# Mutations in an antibody Fv against a Malus BRCT domain-containing protein

Target, a BRCT domain-containing protein from Malus: MTEGSSPAKTFVGVRFLLLGFDPFDKHQVRSKLVDCGGEDVAHYSPNCTHVIVDKIVYDDPVCVAARNDAKTLVTALWVHHSFDVELPIDPTWKMGPRSSHVSI

Starting Fv: VH: EVQLLESGGGLVQPGGSLRLSCAASGFTGFSSVMSWVRQAPGKGLEWVSAINLFGSSTYYADSVKGRFTISRDNSKNTLYLQMNSLRAEDTAVYYCAKKESPIFYWGQGTLVTVSS VL: DIQMTQSPSSLSASVGDRVTITCRASQSSISEPNWYQQKPGKAPKLLIYATDKLQSGVPSRFSGSGSGTDFTLTISSLQPEDFATYYCQQLSINFTLTFGQGTKVEIK

Predicted complex (target, then binder):
């Protein structure tokens, strides 16, 4: 909640699954999503819209399934950046062939 | 190859100032936390300060609040600690630590000596 | 604030001995504790993360266990290179890294 009289609605319509996070990172990411309208669905299902992973590994079965089922597949950076600018950023600019984010 | 390289330590008089830097390279994940941890001679590890990914939240141990400022410049992959109003009890090796889930990586440390 | 209390503060043991170090947190934390080894003049080296997970490259003689507020690091057969100080550590939701006071292991 950074501006105005209402909480930000950045993640309204996002039904998300978090995978591969340690408990601290999971809490940080989940809090931003839920506080701004997102819904934690807990399981991979047709209802899931976004799969959010700690690291995208191209051949990982979860990443393969998300692409095959047309889920939005993103990392925590999408969550943190979207929260910071109060707009859901285009997930495809982070989904390209990012070779490793070799620096911060 | 993951690296954290601290610099900026040295000898300073009580009441003086120093700025520490920590250059990060080789990280592939998205860290939400970078931190400074210090160790006084012959003593244990003591947390000093932390900062989140975009610098919107900063955290300090009570012993350094109001005197130390943590910051980061993501375009340079560098963490900073501005230390003002230094005291003898601030004498320590200062380590940079960066969380890349599920663990923290550590630098080699830089020595700060506060002595008359 | 969360405190981490290690026992013992120091110990002397022979090569081949089983060594056990305990760490008690004053409160539970969302993060599971880590264990570090530190040799003089060096940065801490991670041994165990998330209570019981062995870091890559760490010998299997090191193990961790525990739950809630009580945690243990075990060295099953002490080696000469294990002379060091050991620390437990937790990360709180408030970004605080809390360390135990350390346990110095000396090899006779």
């Amino acid at each position: 909640m950074t501006e105005g009289s209402s909480p930000a609605k950045t993640f309204v319509g996002v039904r998300f699954l978090l995978l591969g996070f340690d408990p601290f990172d999971k809490h940080q990411v989940r809090s931003k999503l839920v506080d701004c309208g997102g819904e934690d669905v807990a399981h991979y299902s047709p209802n899931c819209t976004h799969v959010i992973v700690d690291k995208i590994v191209y051949d990982d079965p979860v990443c393969v399934a998300a692409r095959n089922d047309a889920k939005t597949l993103v990392t925590a950076l999408w969550v943190h950046h979207s929260f910071d600018v109060e707009l859901p950023i285009d997930p495809t600019w982070k989904m390209g062939p990012r070779s490793s984010h070799v620096s911060i | 190859e993951v690296q954290l390289l601290e610099s900026g330590g040295g000898l300073v008089q009580p009441g003086g100032s120093l700025r520490l830097s920590c250059a990060a390279s080789g990280f592939t994940g998205f860290s939400s936390v970078m931190s400074w941890v210090r160790q006084a001679p012959g003593k244990g590890l003591e947390w000093v300060s932390a900062i989140n990914l975009f610098g919107s939240s900063t955290y300090y141990a009570d012993s350094v609040k109001g005197r130390f400022t943590i910051s980061r410049d993501n375009s340079k992959n560098t963490l900073y600690l501005q230390m003002n109003s230094l005291r003898a009890e601030d004498t320590a090796v200062y380590y940079c630590a960066k969380k890349e889930s599920p663990i923290f990586y550590w630098g080699q440390g830089t020595l700060v000596t506060v002595s008359s | 604030d969360i405190q981490m209390t290690q026992s013992p503060s120091s110990l002397s043991a022979s090569v081949g001995d089983r060594v056990t170090i305990t760490c008690r947190a004053s409160q539970s934390s969302i993060s599971e504790p880590n264990w570090y080894q530190q040799k003089p003049g060096k940065a801490p080296k991670l041994l165990i993360y998330a209570t019981d997970k062995l870091q890559s490259g760490v010998p299997s003689r090191f193990s961790g266990s525990g739950s809630g507020t009580d945690f243990t690091l075990t060295i099953s057969s002490l080696q000469p290179e294990d002379f060091a100080t050991y620390y437990c550590q937790q990360l709180s939701i408030n970004f605080t890294l809390t360390f135990g006071q350390g346990t110095k292991v000396e090899i006779k």

All structures here are computed, and every binding outcome is a prediction drawn from a modelled interface, not a measurement.

## CDR-H1 and the light-chain contacts

The first mutant combines H:F27→Y and H:S32→A (H: and L: mark the heavy and light chains, each numbered sequentially; unprefixed residues are the target's). In CDR-H1, H:F27 grazes S100 and H:S32 hydrogen-bonds to D25. Given these mutations, the variant is expected to fall far short of the starting Fv, which remains the working design. No reliable pose emerges. Alanine cannot make the serine's side-chain bond and tyrosine adds a hydroxyl to accommodate, but their effects cannot be separated.

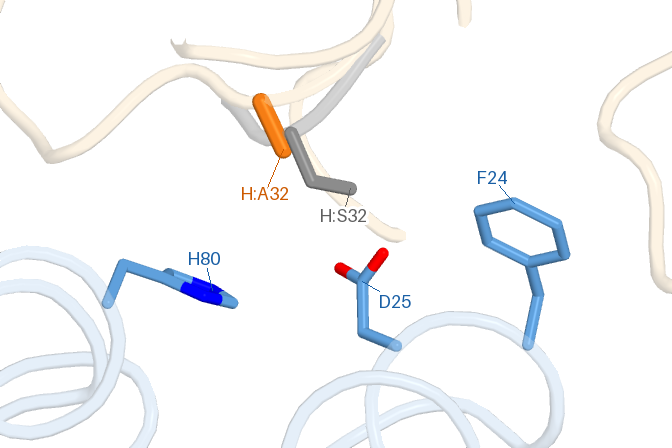
H:S32→A, overlaid on the earlier pose, with the old side chain in gray, the new one in orange and target F24, D25 and H80 in blue. The close-ups each come from a single predicted structure, whose polar contacts are dashed; the text counts only contacts that most of the models share.

H:V33→I enlarges a CDR-H1 residue that packs against F24. Set against the working design, the mutant is about equal in predicted binding and is not kept. Isoleucine also rests on F24, so its extra carbon appears to fit without adding anything useful.

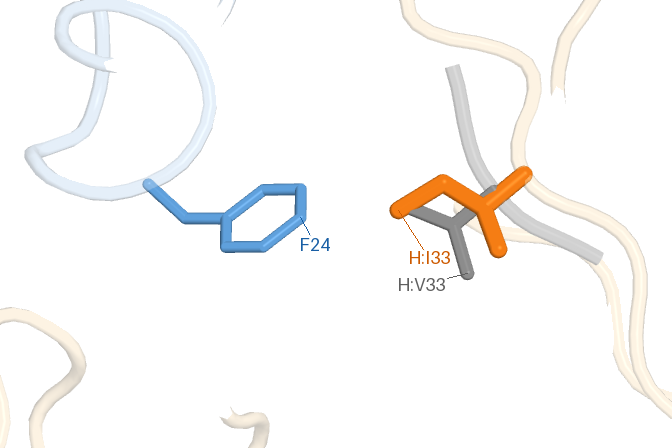
H:V33→I beside target F24.

L:I30→M replaces the CDR-L1 side chain lying against P23 and H27. Introducing it sharply decreases predicted affinity, and the complex cannot be modelled with confidence. Both residues are hydrophobic, so shape may be what matters: compact, branched isoleucine could suit this helical surface better than long, flexible methionine.

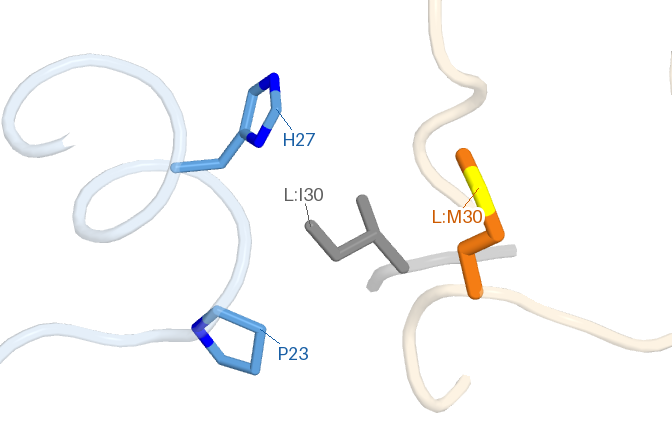
L:I30→M, overlaid on the earlier pose, with target P23 and H27.

H:F30→Q exchanges the CDR-H1 ring that covers T75 and L77 for an amide. Under this mutation, predicted binding is much worse, with no dependable pose. A polar, flexible glutamine is probably a poor substitute for a broad nonpolar face against L77.

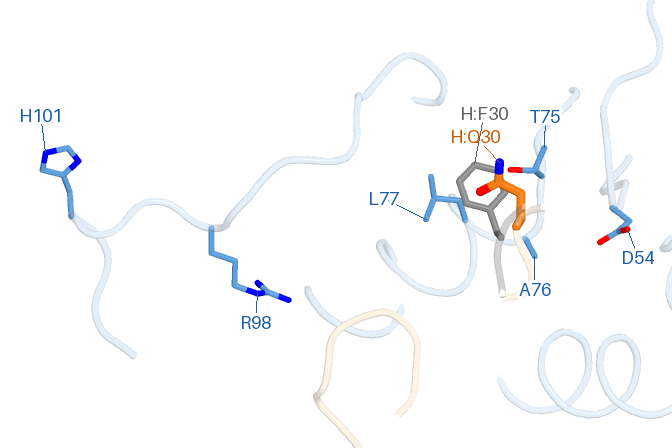
H:F30→Q near target T75, A76 and L77.

The next mutant pairs H:F30→Y, at the same T75 and L77 contact, with L:F95→Y in CDR-L3, where phenylalanine packs on F24 and Q28. Given both, the variant is expected roughly to equal the working design, which stays unchanged. H:Y30 holds L77 but not T75. L:Y95 gives up F24, while keeping its contact with Q28 and adding a hydrogen bond to it. Retaining the rings seems to preserve the interface, although gains and losses may be cancelling.

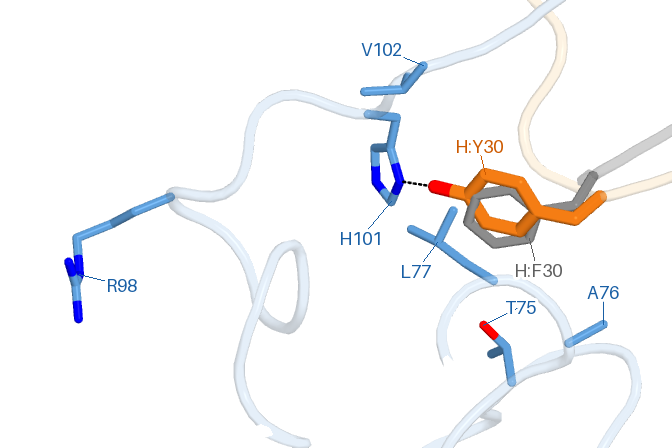
H:F30→Y near target T75, A76 and L77.

L:F95→V puts a small aliphatic residue in place of the ring touching F24 and Q28. Compared with the working design, its predicted binding is far inferior, and no pose is well supported. Valine is probably too short to bridge the two target residues, which suggests that this position needs size as well as hydrophobicity.

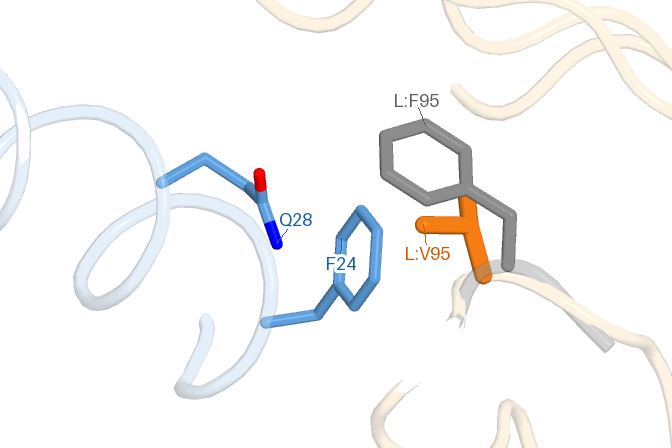
L:F95→V, overlaid on the earlier pose, with target F24 and Q28.

## CDR-H3, CDR-L3 and peripheral contacts

H:E100→G and L:I93→K are made together. H:E100, in CDR-H3, only brushes K55, while L:I93, in CDR-L3, packs against H27. Introducing the pair greatly decreases predicted affinity and leaves the binding mode uncertain. Glycine removes a negative charge near a target lysine and may loosen the loop, while lysine brings a charge to a hydrophobic contact. Either could be responsible.

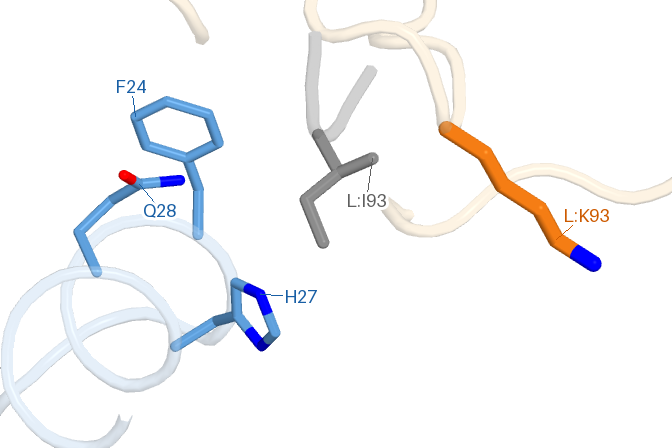
L:I93→K, overlaid on the earlier pose, with target F24, H27 and Q28.

H:T28→N alters a CDR-H1 residue in marginal contact with K55 and S100. Under this mutation, predicted binding is much worse, and the Fv finds no convincing placement. Such faint contacts do not explain the loss; threonine may instead help to shape the loop that presents H:F30.

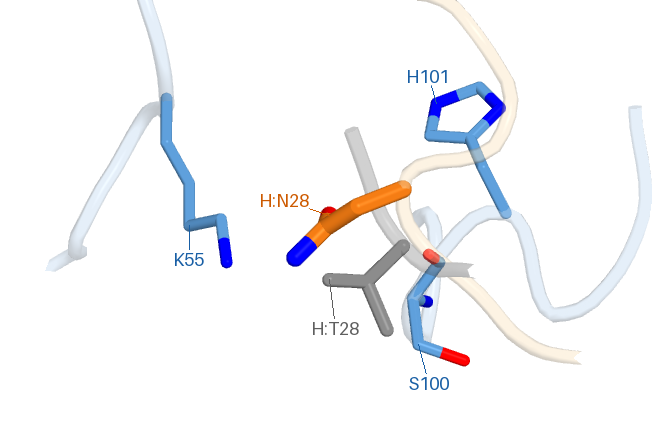
H:T28→N, overlaid on the earlier pose, with target K55, S100 and H101.

L:S92→I changes a CDR-L3 serine that lies just within reach of F24. Given this mutation, the variant is expected to fall well short of the working design. Its pose is unresolved, and the original contact offers little explanation. A branched, hydrophobic side chain might disturb the loop that positions L:L91, L:I93 and L:F95 against the target.

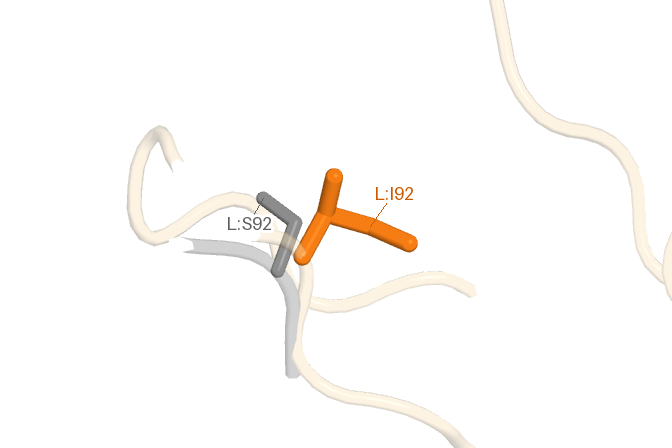
L:S92→I, overlaid on the earlier pose, with no target residue close enough to be drawn.

H:P102→S replaces a CDR-H3 proline that grazes D22. Set against the working design, the mutant is superior in predicted binding and takes its place. Serine makes no more of the D22 contact than proline does, but the neighbouring H:S101 switches its hydrogen bond from D22 to D54. Removing proline's backbone constraint may let the loop settle more favorably between these acidic residues.

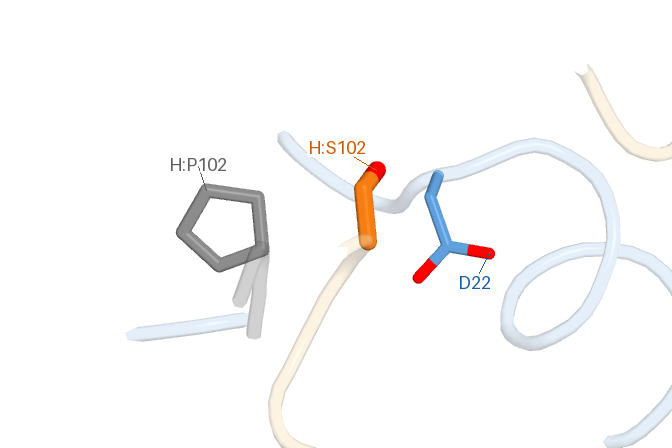
H:P102→S beside target D22.

## CDR-H2 and the light-chain contacts with F24

H:S56→G is combined with L:I93→L. The CDR-H2 serine has no persistent target contact, and the isoleucine packs on H27. Introducing the pair increases predicted affinity, and both mutations enter the working design. H:G56 makes no lasting contact either, but L:L93 reaches F24 as well as H27. The pose shifts, with H:L53 leaving H80 and H:F54 leaving H81 and D84. Leucine's different branching may improve the fit around F24, although glycine could contribute through loop conformation.

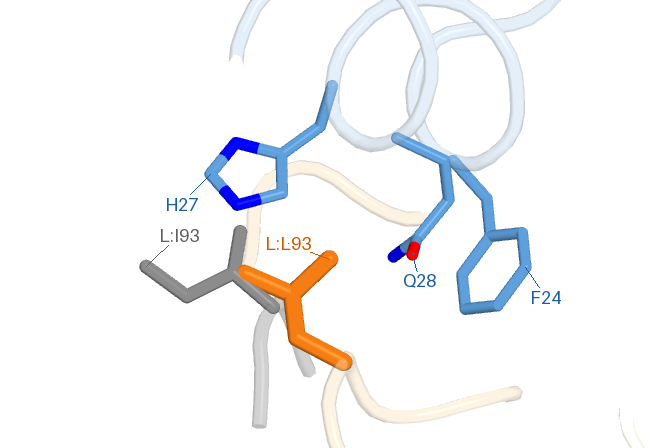
L:I93→L with target F24, H27 and Q28.

H:N52→D and H:G55→S change two CDR-H2 residues, neither in steady contact with the target. Under these mutations, predicted binding is better, and both are carried forward. The new side chains also lack stable target contacts, so direct interactions do not account for the gain. They flank H:L53 and H:F54, and one or both may help to organize that turn.

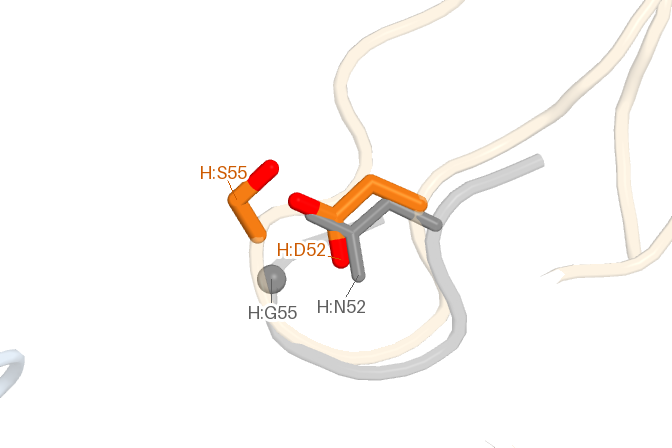
H:G55→S and H:N52→D, with no target residue close enough to be drawn.

H:F54→Y and L:L91→F enlarge two packing residues, the first in CDR-H2 against H80 and the second in CDR-L3 against F24. Given both, the variant is expected to fall short of the working design, and it is set aside. H:Y54 packs on H80 and H81 and hydrogen-bonds to both the side chain and the backbone of H81, while L:F91 stays on F24. However, L:F95 loses Q28, and H:L53 and H:N74 lose contacts that the working design makes with I104. The larger ring at L:91 may crowd CDR-L3, or the tyrosine may pull the Fv out of position. In either case, the added hydrogen bonds do not yield a net gain.

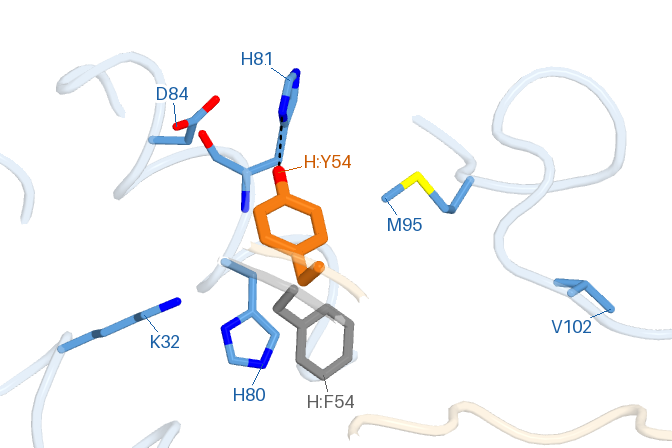
H:F54→Y near target H80, H81 and D84.

## Around F24 and D25

H:S32→P removes the CDR-H1 hydroxyl that hydrogen-bonds to D25. Against the working design, this mutant's predicted binding is superior, and it becomes the new working design. Proline only skims F24, D25 and Q28, but the adjacent H:S31 takes over the bond to D25. The H:S101 bond to D54, which had lapsed, returns, while H:L53 and H:N74 release I104. Proline may hold the loop in a shape that presents H:S31 to D25. A hydroxyl at H:32 is therefore dispensable in this setting, and the I104 contacts appear to be as well.

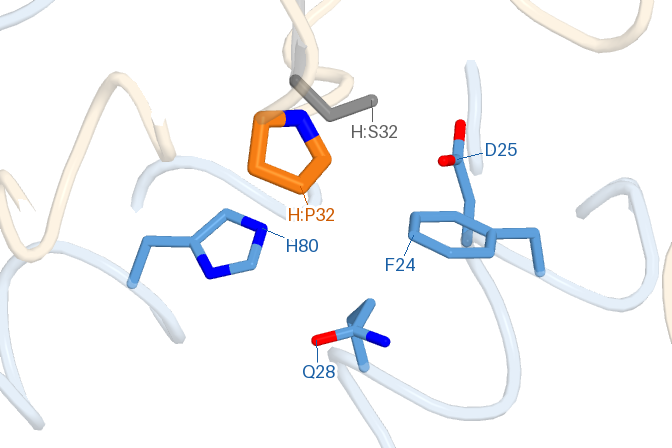
H:S32→P with target F24, D25, Q28 and H80.

H:V33→I is now paired with L:S92→N; the valine packs on F24 and the serine barely reaches it. Introducing the two leaves predicted affinity essentially unchanged, and they are not retained. Each new residue makes the same contact as the old one, and H:P32 now packs on F24 and Q28. As before, more bulk at H:33 seems to be tolerated without benefit.

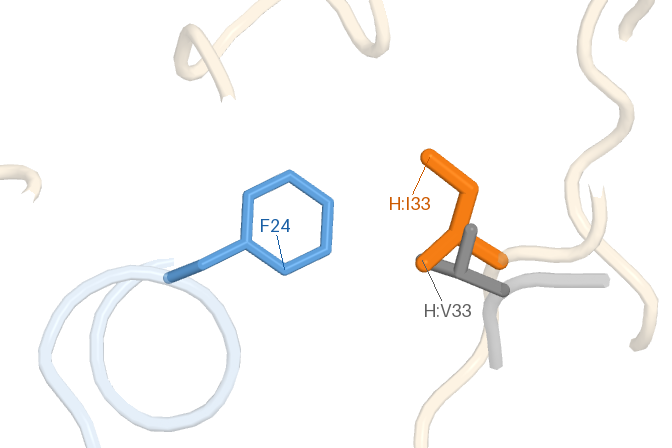
H:V33→I next to target F24.

L:S92→N is also made alone, replacing the serine at the fringe of F24. Under this mutation, predicted binding is about the same, and the working design stands. Asparagine likewise only grazes F24. Together with the isoleucine result, this suggests that the position accepts a modest polar side chain more readily than a branched hydrophobic one.

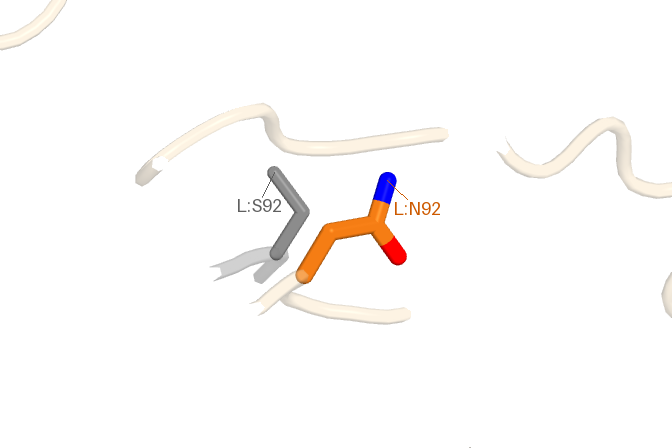
L:S92→N, with no target residue close enough to be drawn.

## What the target asks of a binder

The best design carries H:S32→P, H:N52→D, H:G55→S, H:S56→G, H:P102→S and L:I93→L. It is predicted to bind far better than the starting Fv, with a confidently modelled interface.

Its sequence is: VH: EVQLLESGGGLVQPGGSLRLSCAASGFTGFSPVMSWVRQAPGKGLEWVSAIDLFSGSTYYADSVKGRFTISRDNSKNTLYLQMNSLRAEDTAVYYCAKKESSIFYWGQGTLVTVSS VL: DIQMTQSPSSLSASVGDRVTITCRASQSSISEPNWYQQKPGKAPKLLIYATDKLQSGVPSRFSGSGSGTDFTLTISSLQPEDFATYYCQQLSLNFTLTFGQGTKVEIK

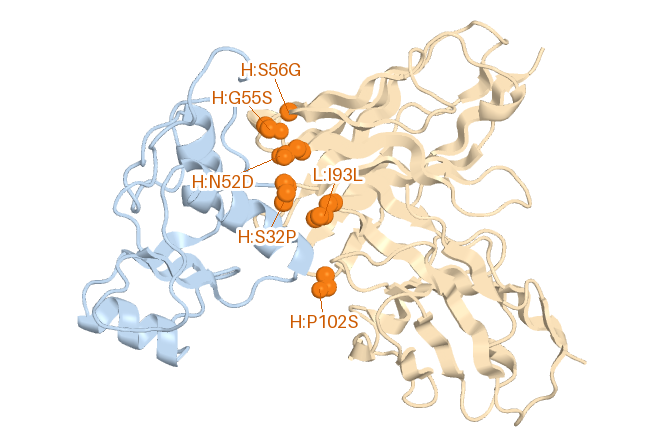
The whole complex, with the target in pale blue, the Fv in pale orange and the side chains that differ from the start as orange spheres.

The predictions favor a binder that surrounds target F24 with nonpolar surface, supplied here by H:V33, L:L91, L:L93, L:F95 and, probably through its aliphatic stem, H:K99. Along the same helix, they favor branched aliphatic residues at L:30 against P23 and H27 and at L:93 against H27, with an aromatic ring at L:95 reaching Q28. A second patch takes two more rings, H:F30 on T75 and L77 and H:F54 on L77 and H80.

The acidic residues are met by a positive charge and hydroxyls. H:K99, never varied, forms salt bridges with D22 and D25, while H:S31 bonds to D25 and H:S101 to D54. Loop shape also appears to matter, since the predictions favor proline at H:32, serine over proline at H:102, and CDR-H2 mutations that make no steady target contact.

The predictions argue against glutamine at H:30, valine at L:95 and methionine at L:30. They also disfavor asparagine at H:28 and isoleucine at L:92, so a faint contact does not mean that a position is free to change. H:F27→Y with H:S32→A, H:E100→G with L:I93→K, and H:F54→Y with L:L91→F are disfavored as pairs, with the role of each individual mutation unresolved.